# Minibinder variants against a GIY-YIG domain-containing protein

The target is a GIY-YIG domain-containing protein from *Amycolatopsis mediterranei*.

Target sequence: MFNSTRDAITELIGSKTGGQSRTVRTDMLDDIRGGVGVYVTESADGRTLYIGSVYRPNNPLGIRAHLREHLGRAENSGWAKITIFPMAGRVAERDVRQVEGIIAIWLVPAQGHAWPRVRRS

Starting binder sequence: MSKVKLFKKLSKAAKDGDNEKIAELIEKLKKVELSEKEKKAFEILLKLWEFVKDADPEDEENELLYFGLSVFLKQAQKKYGATLQDFAQ

The two are predicted to dock like this:
């Protein structure tokens, strides 16, 4: 992920952050913590593949569990790196999904024509 | 008016939740000659605007939509005035 992209997502999240963003290889998830956040997956050559979110505020390992579940799916076999943006557990689910949706519009992920459903009024 | 100035005004209008100003400035950007990379960035802007234009700017629930638009526009200014190449890779 480019530094400018990381900075833009960090600015978007702002005070809703749950900690510093981290980029990890798909086999290095053991130290990922938190239950609420958004993530961006990339191929080995840096192409954006998928944008997702996690809303498990009562599970301090919810992000890691979600990512492990998704990595088990055949359509995600191209995921090489994941950048995780933790969000505070108090953040409303609507805001988490809205951050996911905005990032997905920004980055145009190769897998994502099924945008997350962001309530529009 | 220059592309840089248009994006600056757009970013401010987005922060202010001024839908009429945003729509006006988008129409001005349609008339400006854009490079191929700038055209891709403009398409992203139009997609974001589709979510924002029907939103009530006085509703606190929509604050994040307007802020997301303003962040995108600020990054466009920084790269090469009006380009958003970092987002559309």
């Amino acid at each position: 992920m480019f530094n400018s992209t990381r900075d833009a997502i960090t600015e978007l999240i702002g005070s809703k952050t749950g900690g510093q963003s981290r980029t990890v290889r798909t086999d290095m998830l053991d130290d990922i913590r938190g239950g609420v956040g958004v993530y961006v997956t990339e191929s080995a050559d840096g192409r954006t593949l998928y944008i997702g979110s996690v809303y498990r505020p009562n599970n301090p390992l919810g992000i890691r569990a979600h990512l492990r579940e998704h990595l088990g799916r055949a359509e995600n076999s191209g995921w090489a790196k994941i950048t995780i943006f933790p969000m505070a557990g108090r953040v409303a689910e609507r805001d988490v999904r809205q951050v996911e949706g905005i990032i997905a519009i920004w980055l145009v992920p190769a897998q994502g024509h099924a945008w997350p459903r962001v309530r529009r009024s | 008016m220059s592309k840089v100035k248009l994006f600056k005004k757009l970013s401010k209008a987005a922060k202010d939740g001024d839908n009429e100003k945003i729509a006006e400035l988008i129409e001005k950007l349609k008339k400006v000659e854009l490079s191929e990379k700038e055209k891709k960035a403009f398409e992203i802007l139009l997609k974001l605007w589709e979510f924002v234009k029907d939103a009530d700017p006085e509703d606190e629930e929509n604050e994040l939509l307007y802020f997301g638009l303003s962040v995108f526009l600020k990054q466009a200014q920084k790269k090469y005035g009006a380009t958003l190449q970092d987002f559309a890779q």

All structures and outcomes here are computed predictions, and none comes from a laboratory measurement.

## K74Q

Binder Lys74, in helix 4, forms a salt bridge with target Glu11. The K74Q variant's predicted binding parallels that of the incumbent, the best design so far, which here is the starting binder. The uncharged Gln74 only grazes Glu11, suggesting that the salt bridge contributes little. Lys74 stays.

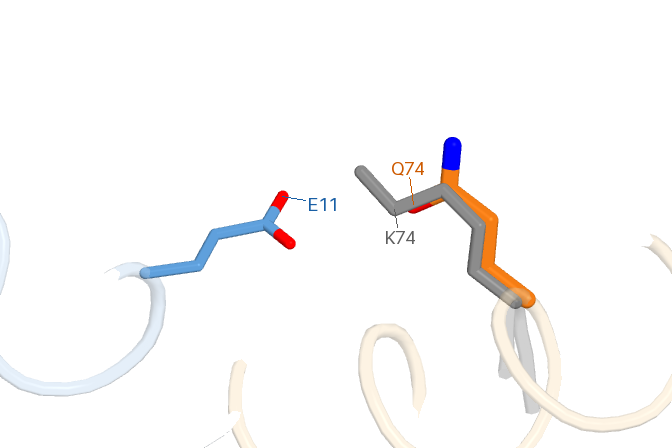
K74Q beside target Glu11, with the old side chain in gray, the new one in orange and target residues in blue. Dashes in these pictures mark polar contacts in a single prediction; the description keeps to bonds found in a majority of the models.

## L64M

Binder Leu64, in helix 4, rests against target Leu12, Asp95, Gln98 and Val99. Engineered into the incumbent, L64M is predicted to preserve binding. Met64 leaves Asp95 and reaches the target's Lys16 and Ile102 while keeping the other contacts. One flexible hydrophobic side chain apparently serves as well as another on this partly polar surface, and Leu64 is retained.

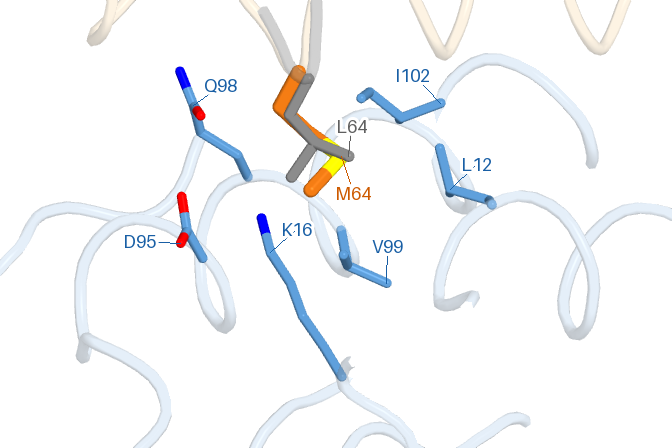
L64M with target Leu12, Lys16, Asp95, Gln98, Val99 and Ile102.

## V71I

Binder Val71, in helix 4, touches target Ala8, Glu11 and Trp106. As far as predicted binding goes, V71I is highly beneficial. Ile71 keeps these neighbors and adds target Leu12, while binder Asp86 gains contact with target Phe2.

Isoleucine is branched like valine but one carbon larger, and it probably fills the hydrophobic space between the target helices bearing Leu12 and Trp106 more completely. This variant becomes the incumbent.

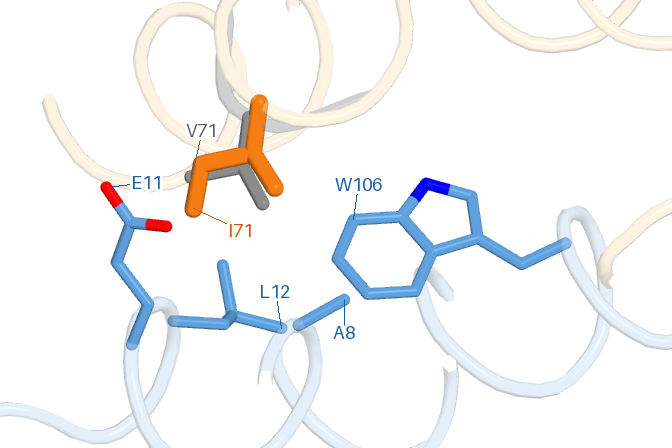
V71I with target Ala8, Glu11, Leu12 and Trp106.

## D54I

Binder Asp54 sits in the loop after helix 3, against target Arg120. Following D54I, the complex shows severely impaired binding in the prediction. Ile54 has no lasting contact with the target.

An acidic group plausibly suits the nearby arginine, although no salt bridge is modelled. The lost contact alone hardly explains so large a drop, and a branched hydrophobic residue may also fit the loop poorly. Asp54 stays.

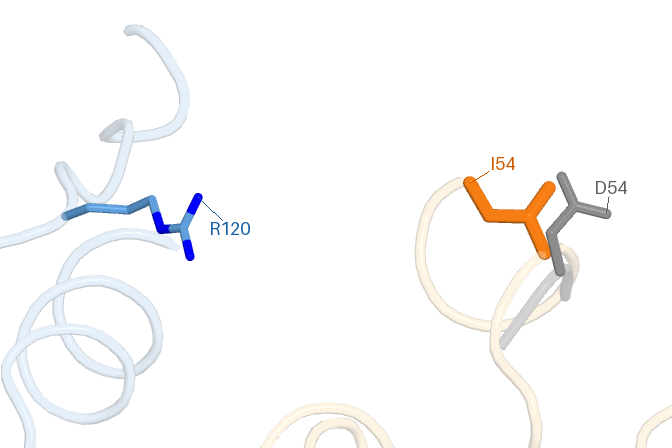
D54I beside target Arg120.

## E61K

Binder Glu61, in helix 4, lies against target Arg94 and forms salt bridges with Arg94 and Arg119. The E61K variant's computed binding is on a par with the incumbent's. The salt bridges disappear, and Lys61 instead hydrogen-bonds through its backbone to target Arg94 and Gln98. Since even a charge reversal is tolerated, side-chain charge seems to matter little here. Glu61 is kept.

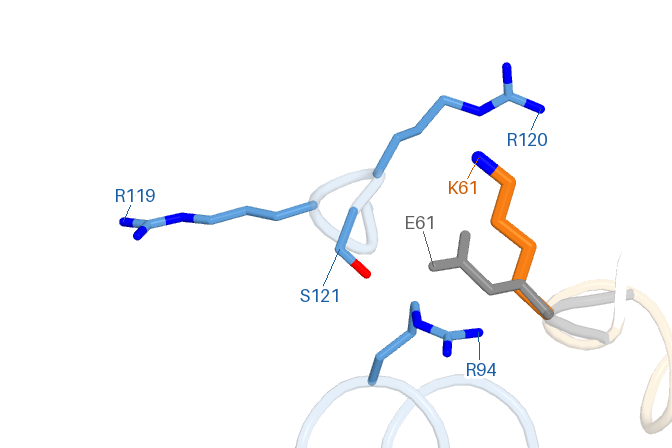
E61K with target Arg94, Arg119, Arg120 and Ser121.

## F67K

Binder Phe67, in helix 4, leans on target Glu11 and Leu12. Introduced into the incumbent, F67K tightens predicted binding. Lys67 still touches Leu12 and now hydrogen-bonds to the backbone of Glu11 and Leu12. Binder Gly68 also gains a backbone hydrogen bond to target Trp106.

These backbone groups lie near the end of a target helix, where carbonyl oxygens often lack partners. Lysine can likely satisfy them, as a phenyl ring cannot, while its carbon chain covers Leu12. The incumbent is now V71I+F67K.

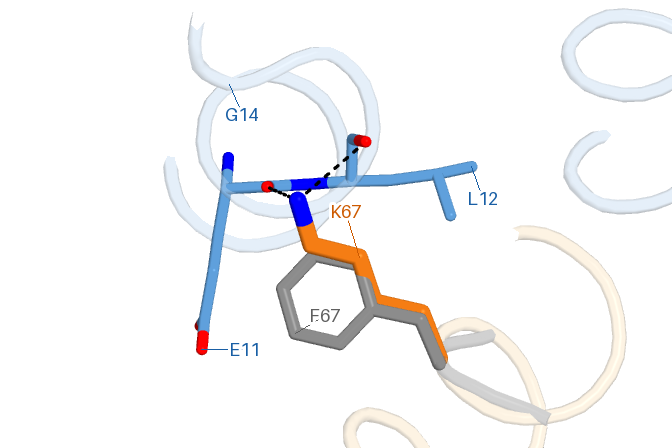
F67K with target Glu11, Leu12 and Gly14.

## K67R

Binder Lys67 touches target Leu12 and hydrogen-bonds to the backbone of Glu11 and Leu12. For predicted binding, K67R is neutral. Arg67 keeps both the packing and the hydrogen bond at Leu12, but loses the bond to Glu11. The site appears to accept either long, positively charged hydrogen-bond donor. Lys67 remains.

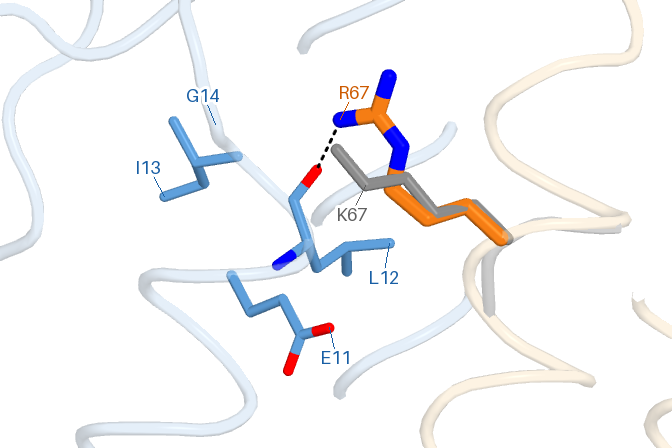
K67R with target Glu11, Leu12, Ile13 and Gly14.

## F51L

Binder Phe51, in helix 3, contacts target Ile105 and Trp115. After F51L, the modelled complex shows improved binding. Leu51 touches the same residues. Elsewhere, binder Leu65 shifts from target Ile102 to Gln98, and binder Phe87 gains contact with target Phe2.

The smaller leucine may let the helices settle more comfortably against the target, though the contacts at position 51 do not themselves explain the gain. The incumbent becomes V71I+F67K+F51L.

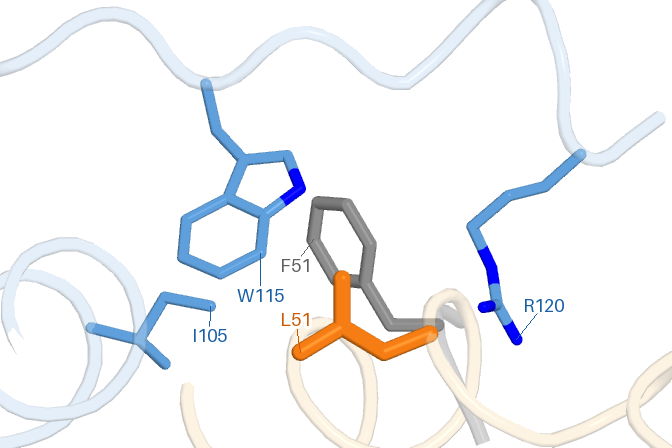
F51L with target Ile105, Trp115 and Arg120.

## I71N

Binder Ile71 nestles among target Ala8, Glu11, Leu12 and Trp106. The I71N variant is predicted to underperform the incumbent by a wide margin. Of these contacts, Asn71 keeps only Trp106. Binder Ile44 picks up Trp106, but binder Leu84 loses it and binder Phe87 leaves target Phe2.

A polar amide probably fills this hydrophobic site poorly and is costly to bury. That reading fits the whole series, in which isoleucine does far better than either valine or asparagine. Ile71 stays.

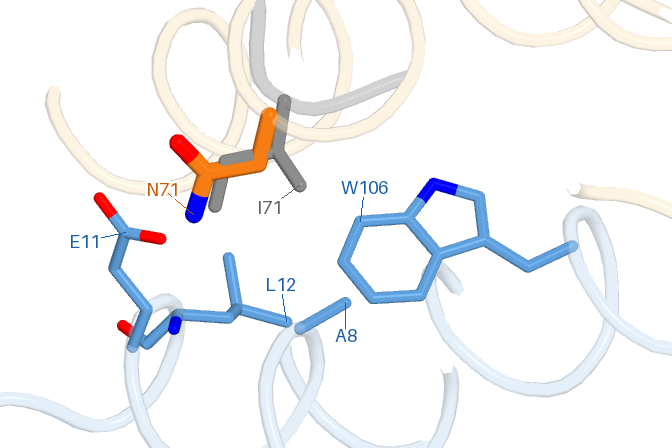
I71N with target Ala8, Glu11, Leu12 and Trp106.

## L84Y

Binder Leu84, in helix 5, touches target Trp106. Built into the incumbent, L84Y is expected to preserve binding. Tyr84 makes no consistent target contact, while binder Phe87 moves from target Phe2 to Ala8 and Trp106. Phe87 may cover for the lost packing, or the Leu84 contact may simply matter little. The edit is not carried forward.

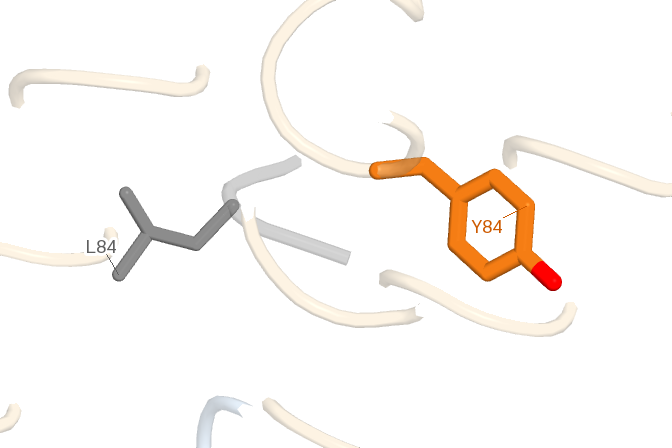
L84Y, with the old binder laid onto the new pose and no target residue near enough to draw.

## K5E

Binder Lys5, in helix 1, has no regular contact with the target. In terms of computed binding, K5E is neutral. Glu5 also stays clear of the target, which probably explains why its charge makes no difference.

Even so, binder Ile44 gains target Trp106, binder Leu84 loses it, and binder Phe87 trades target Phe2 for Ala8 and Trp106. Such shifts after a remote edit suggest that these contacts vary readily between predictions. Lys5 is kept.

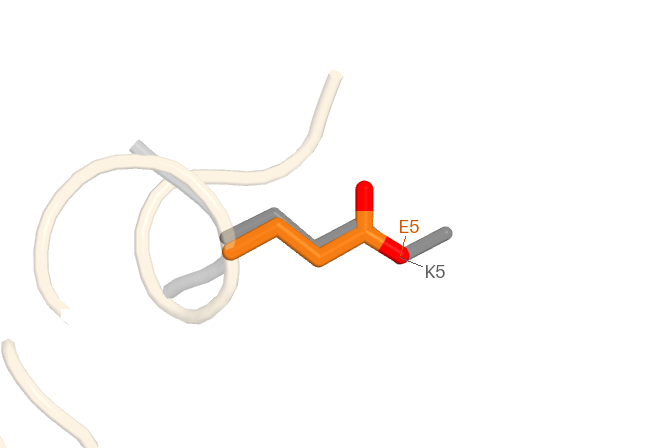
K5E, with no target residue near enough to draw.

## F87Q

Binder Phe87, in helix 5, lies against target Phe2 and Ser4. Following F87Q, the complex shows essentially unchanged predicted binding. Gln87 does not reliably reach the target, and binder Leu65 loses its contact with target Gln98. The ring's packing appears dispensable, but removing it brings no gain, so Phe87 stays.

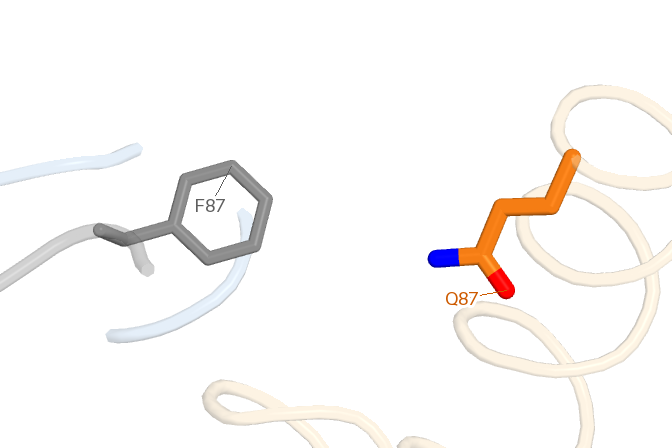
F87Q, with the old binder laid onto the new pose and no target residue close enough to show.

## F87T

This edit puts a small, polar threonine in place of binder Phe87, the ring touching target Phe2 and Ser4. The F87T variant's modelled binding matches the incumbent's. Like glutamine, Thr87 holds no persistent target contact, which again suggests that the interface draws little from this position. The incumbent is unchanged.

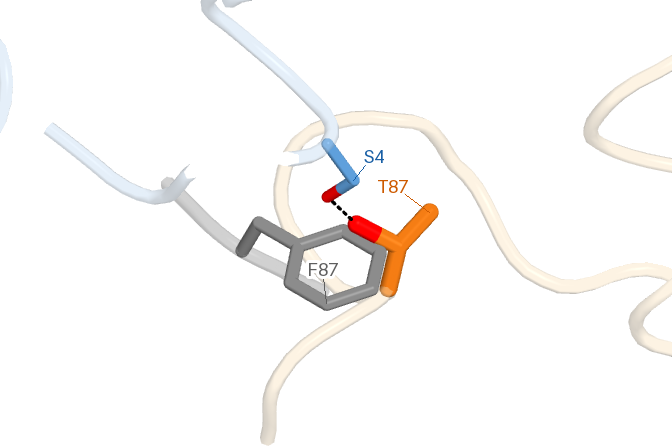
F87T near target Ser4, with the old binder laid onto the new pose.

## L64N

In the incumbent, binder Leu64 contacts target Asp95 and Val99. Engineered into this design, L64N is predicted to maintain binding. Asn64 rests against target Gln98 and hydrogen-bonds to Lys16, Asp95 and Gln98, while binder Phe87 loses target Phe2.

Hydrogen bonds probably make up for the lost hydrophobic contact. With methionine also tolerated, this mixed surface seems to offer partners for either chemistry. Leu64 stays.

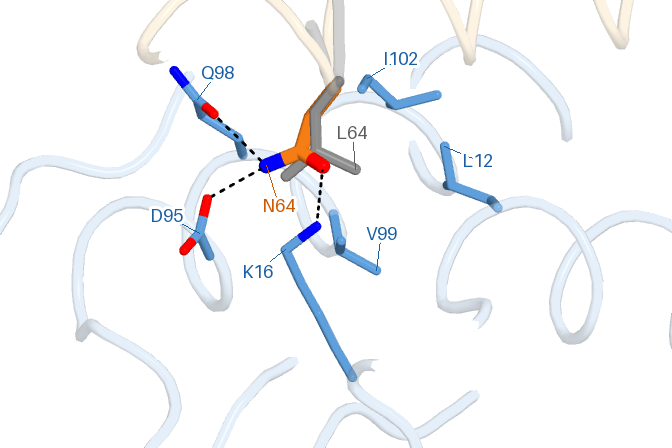
L64N with target Leu12, Lys16, Asp95, Gln98, Val99 and Ile102.

## Q75V

Binder Gln75, in helix 4, only brushes target Ser4 and Ala8. As far as predicted binding goes, Q75V is neutral. The shorter Val75 loses even this light touch. Binder Ile44 gains target Trp106, and binder Leu65 loses target Gln98. Position 75 likely sits too far toward the rim for a small hydrophobic residue to find a partner, and Gln75 is retained.

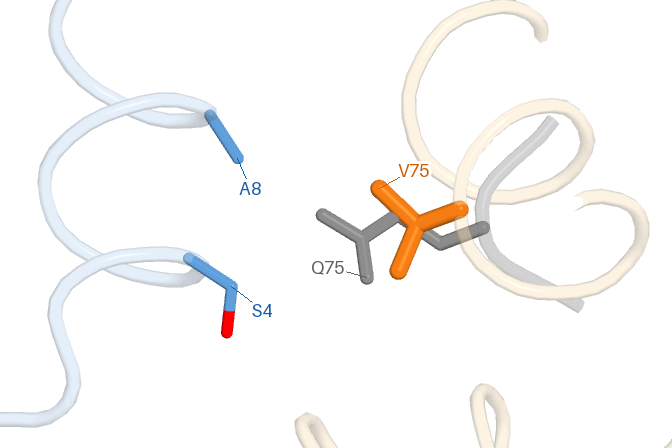
Q75V with target Ser4 and Ala8.

## F87V

Here a small, hydrophobic valine replaces binder Phe87, which touches target Phe2 and Ser4. After F87V, the complex shows about the same computed binding. Val87 forms no stable contact with the target. Polar and nonpolar replacements behave alike, so neither size nor polarity seems important at this position. Phe87 remains.

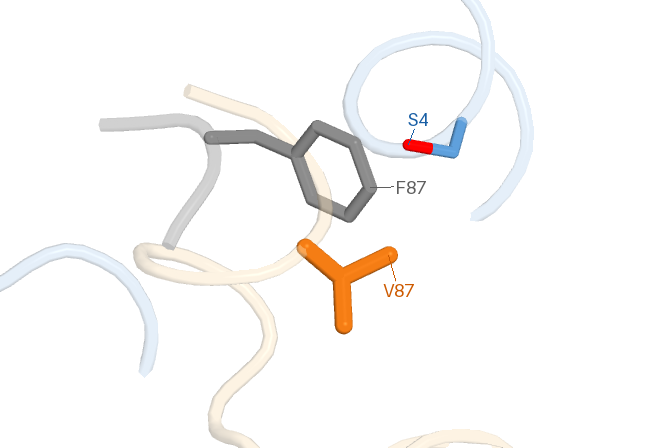
F87V near target Ser4, with the old binder laid onto the new pose.

## E61S

Binder Glu61 engages target Arg94 through packing, a salt bridge and a backbone hydrogen bond. The E61S variant's predicted binding parallels the incumbent's. Ser61 keeps only the backbone bond, and the binder's Leu84 and Phe87 lose target Trp106 and Phe2, respectively.

Glutamate, lysine and serine can all make this backbone bond, which may be why the side chain has so little effect. Glu61 stays.

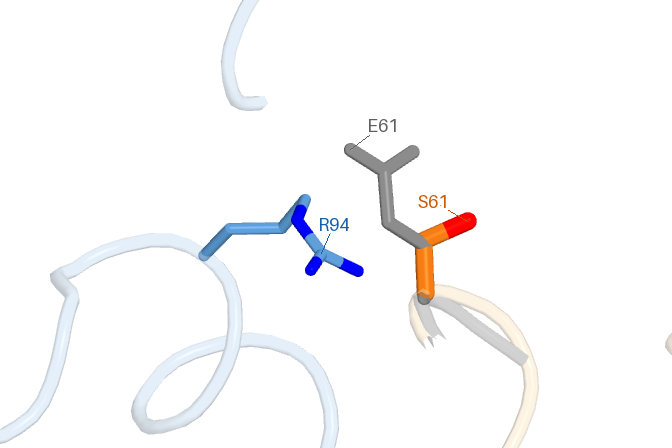
E61S beside target Arg94.

## Final design: V71I+F67K+F51L

The best design overall carries V71I+F67K+F51L. It is predicted to bind far better than the starting binder, and its interface is modelled with confidence.

Final binder sequence: MSKVKLFKKLSKAAKDGDNEKIAELIEKLKKVELSEKEKKAFEILLKLWELVKDADPEDEENELLYKGLSIFLKQAQKKYGATLQDFAQ

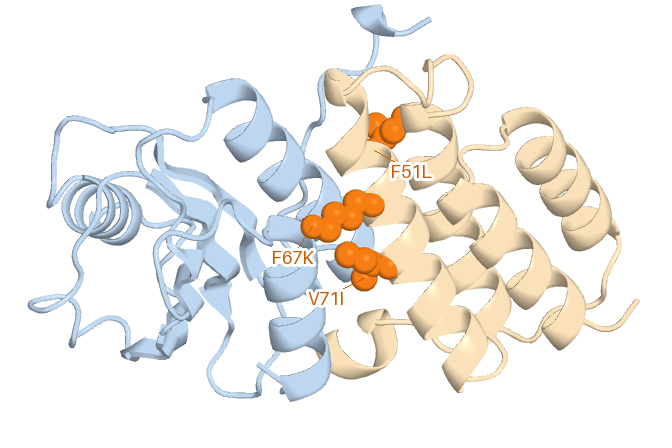
The whole final complex, with the target in pale blue, the binder in pale orange and the side chains that differ from the start as orange spheres.

## What this target wants from a binder

The predictions favor a well-fitted hydrophobic side chain at binder position 71, where isoleucine meets target Ala8, Glu11, Leu12 and Trp106. At binder position 67 they favor lysine or arginine, which can cover target Leu12 and donate a hydrogen bond to the backbone there. At binder position 51, leucine is preferred to phenylalanine against target Ile105 and Trp115.

The binder's Ile44, Lys47, Leu48 and Phe72 add packing around target Ile105, Trp106 and Val108, and its Gly68 hydrogen-bonds to Trp106. These positions are never edited, so their preferences are unknown.

The changes to avoid are asparagine at binder position 71 and isoleucine in place of the binder's loop residue Asp54, both of which sharply weaken predicted binding. Binder positions 5, 61, 64, 74, 75, 84 and 87 tolerate the replacements tried, even those that remove a salt bridge to target Glu11 or Arg94. Overall, the predictions favor close hydrophobic fit around target Leu12, Ile105 and Trp106, supported by hydrogen bonds to the backbone near Leu12.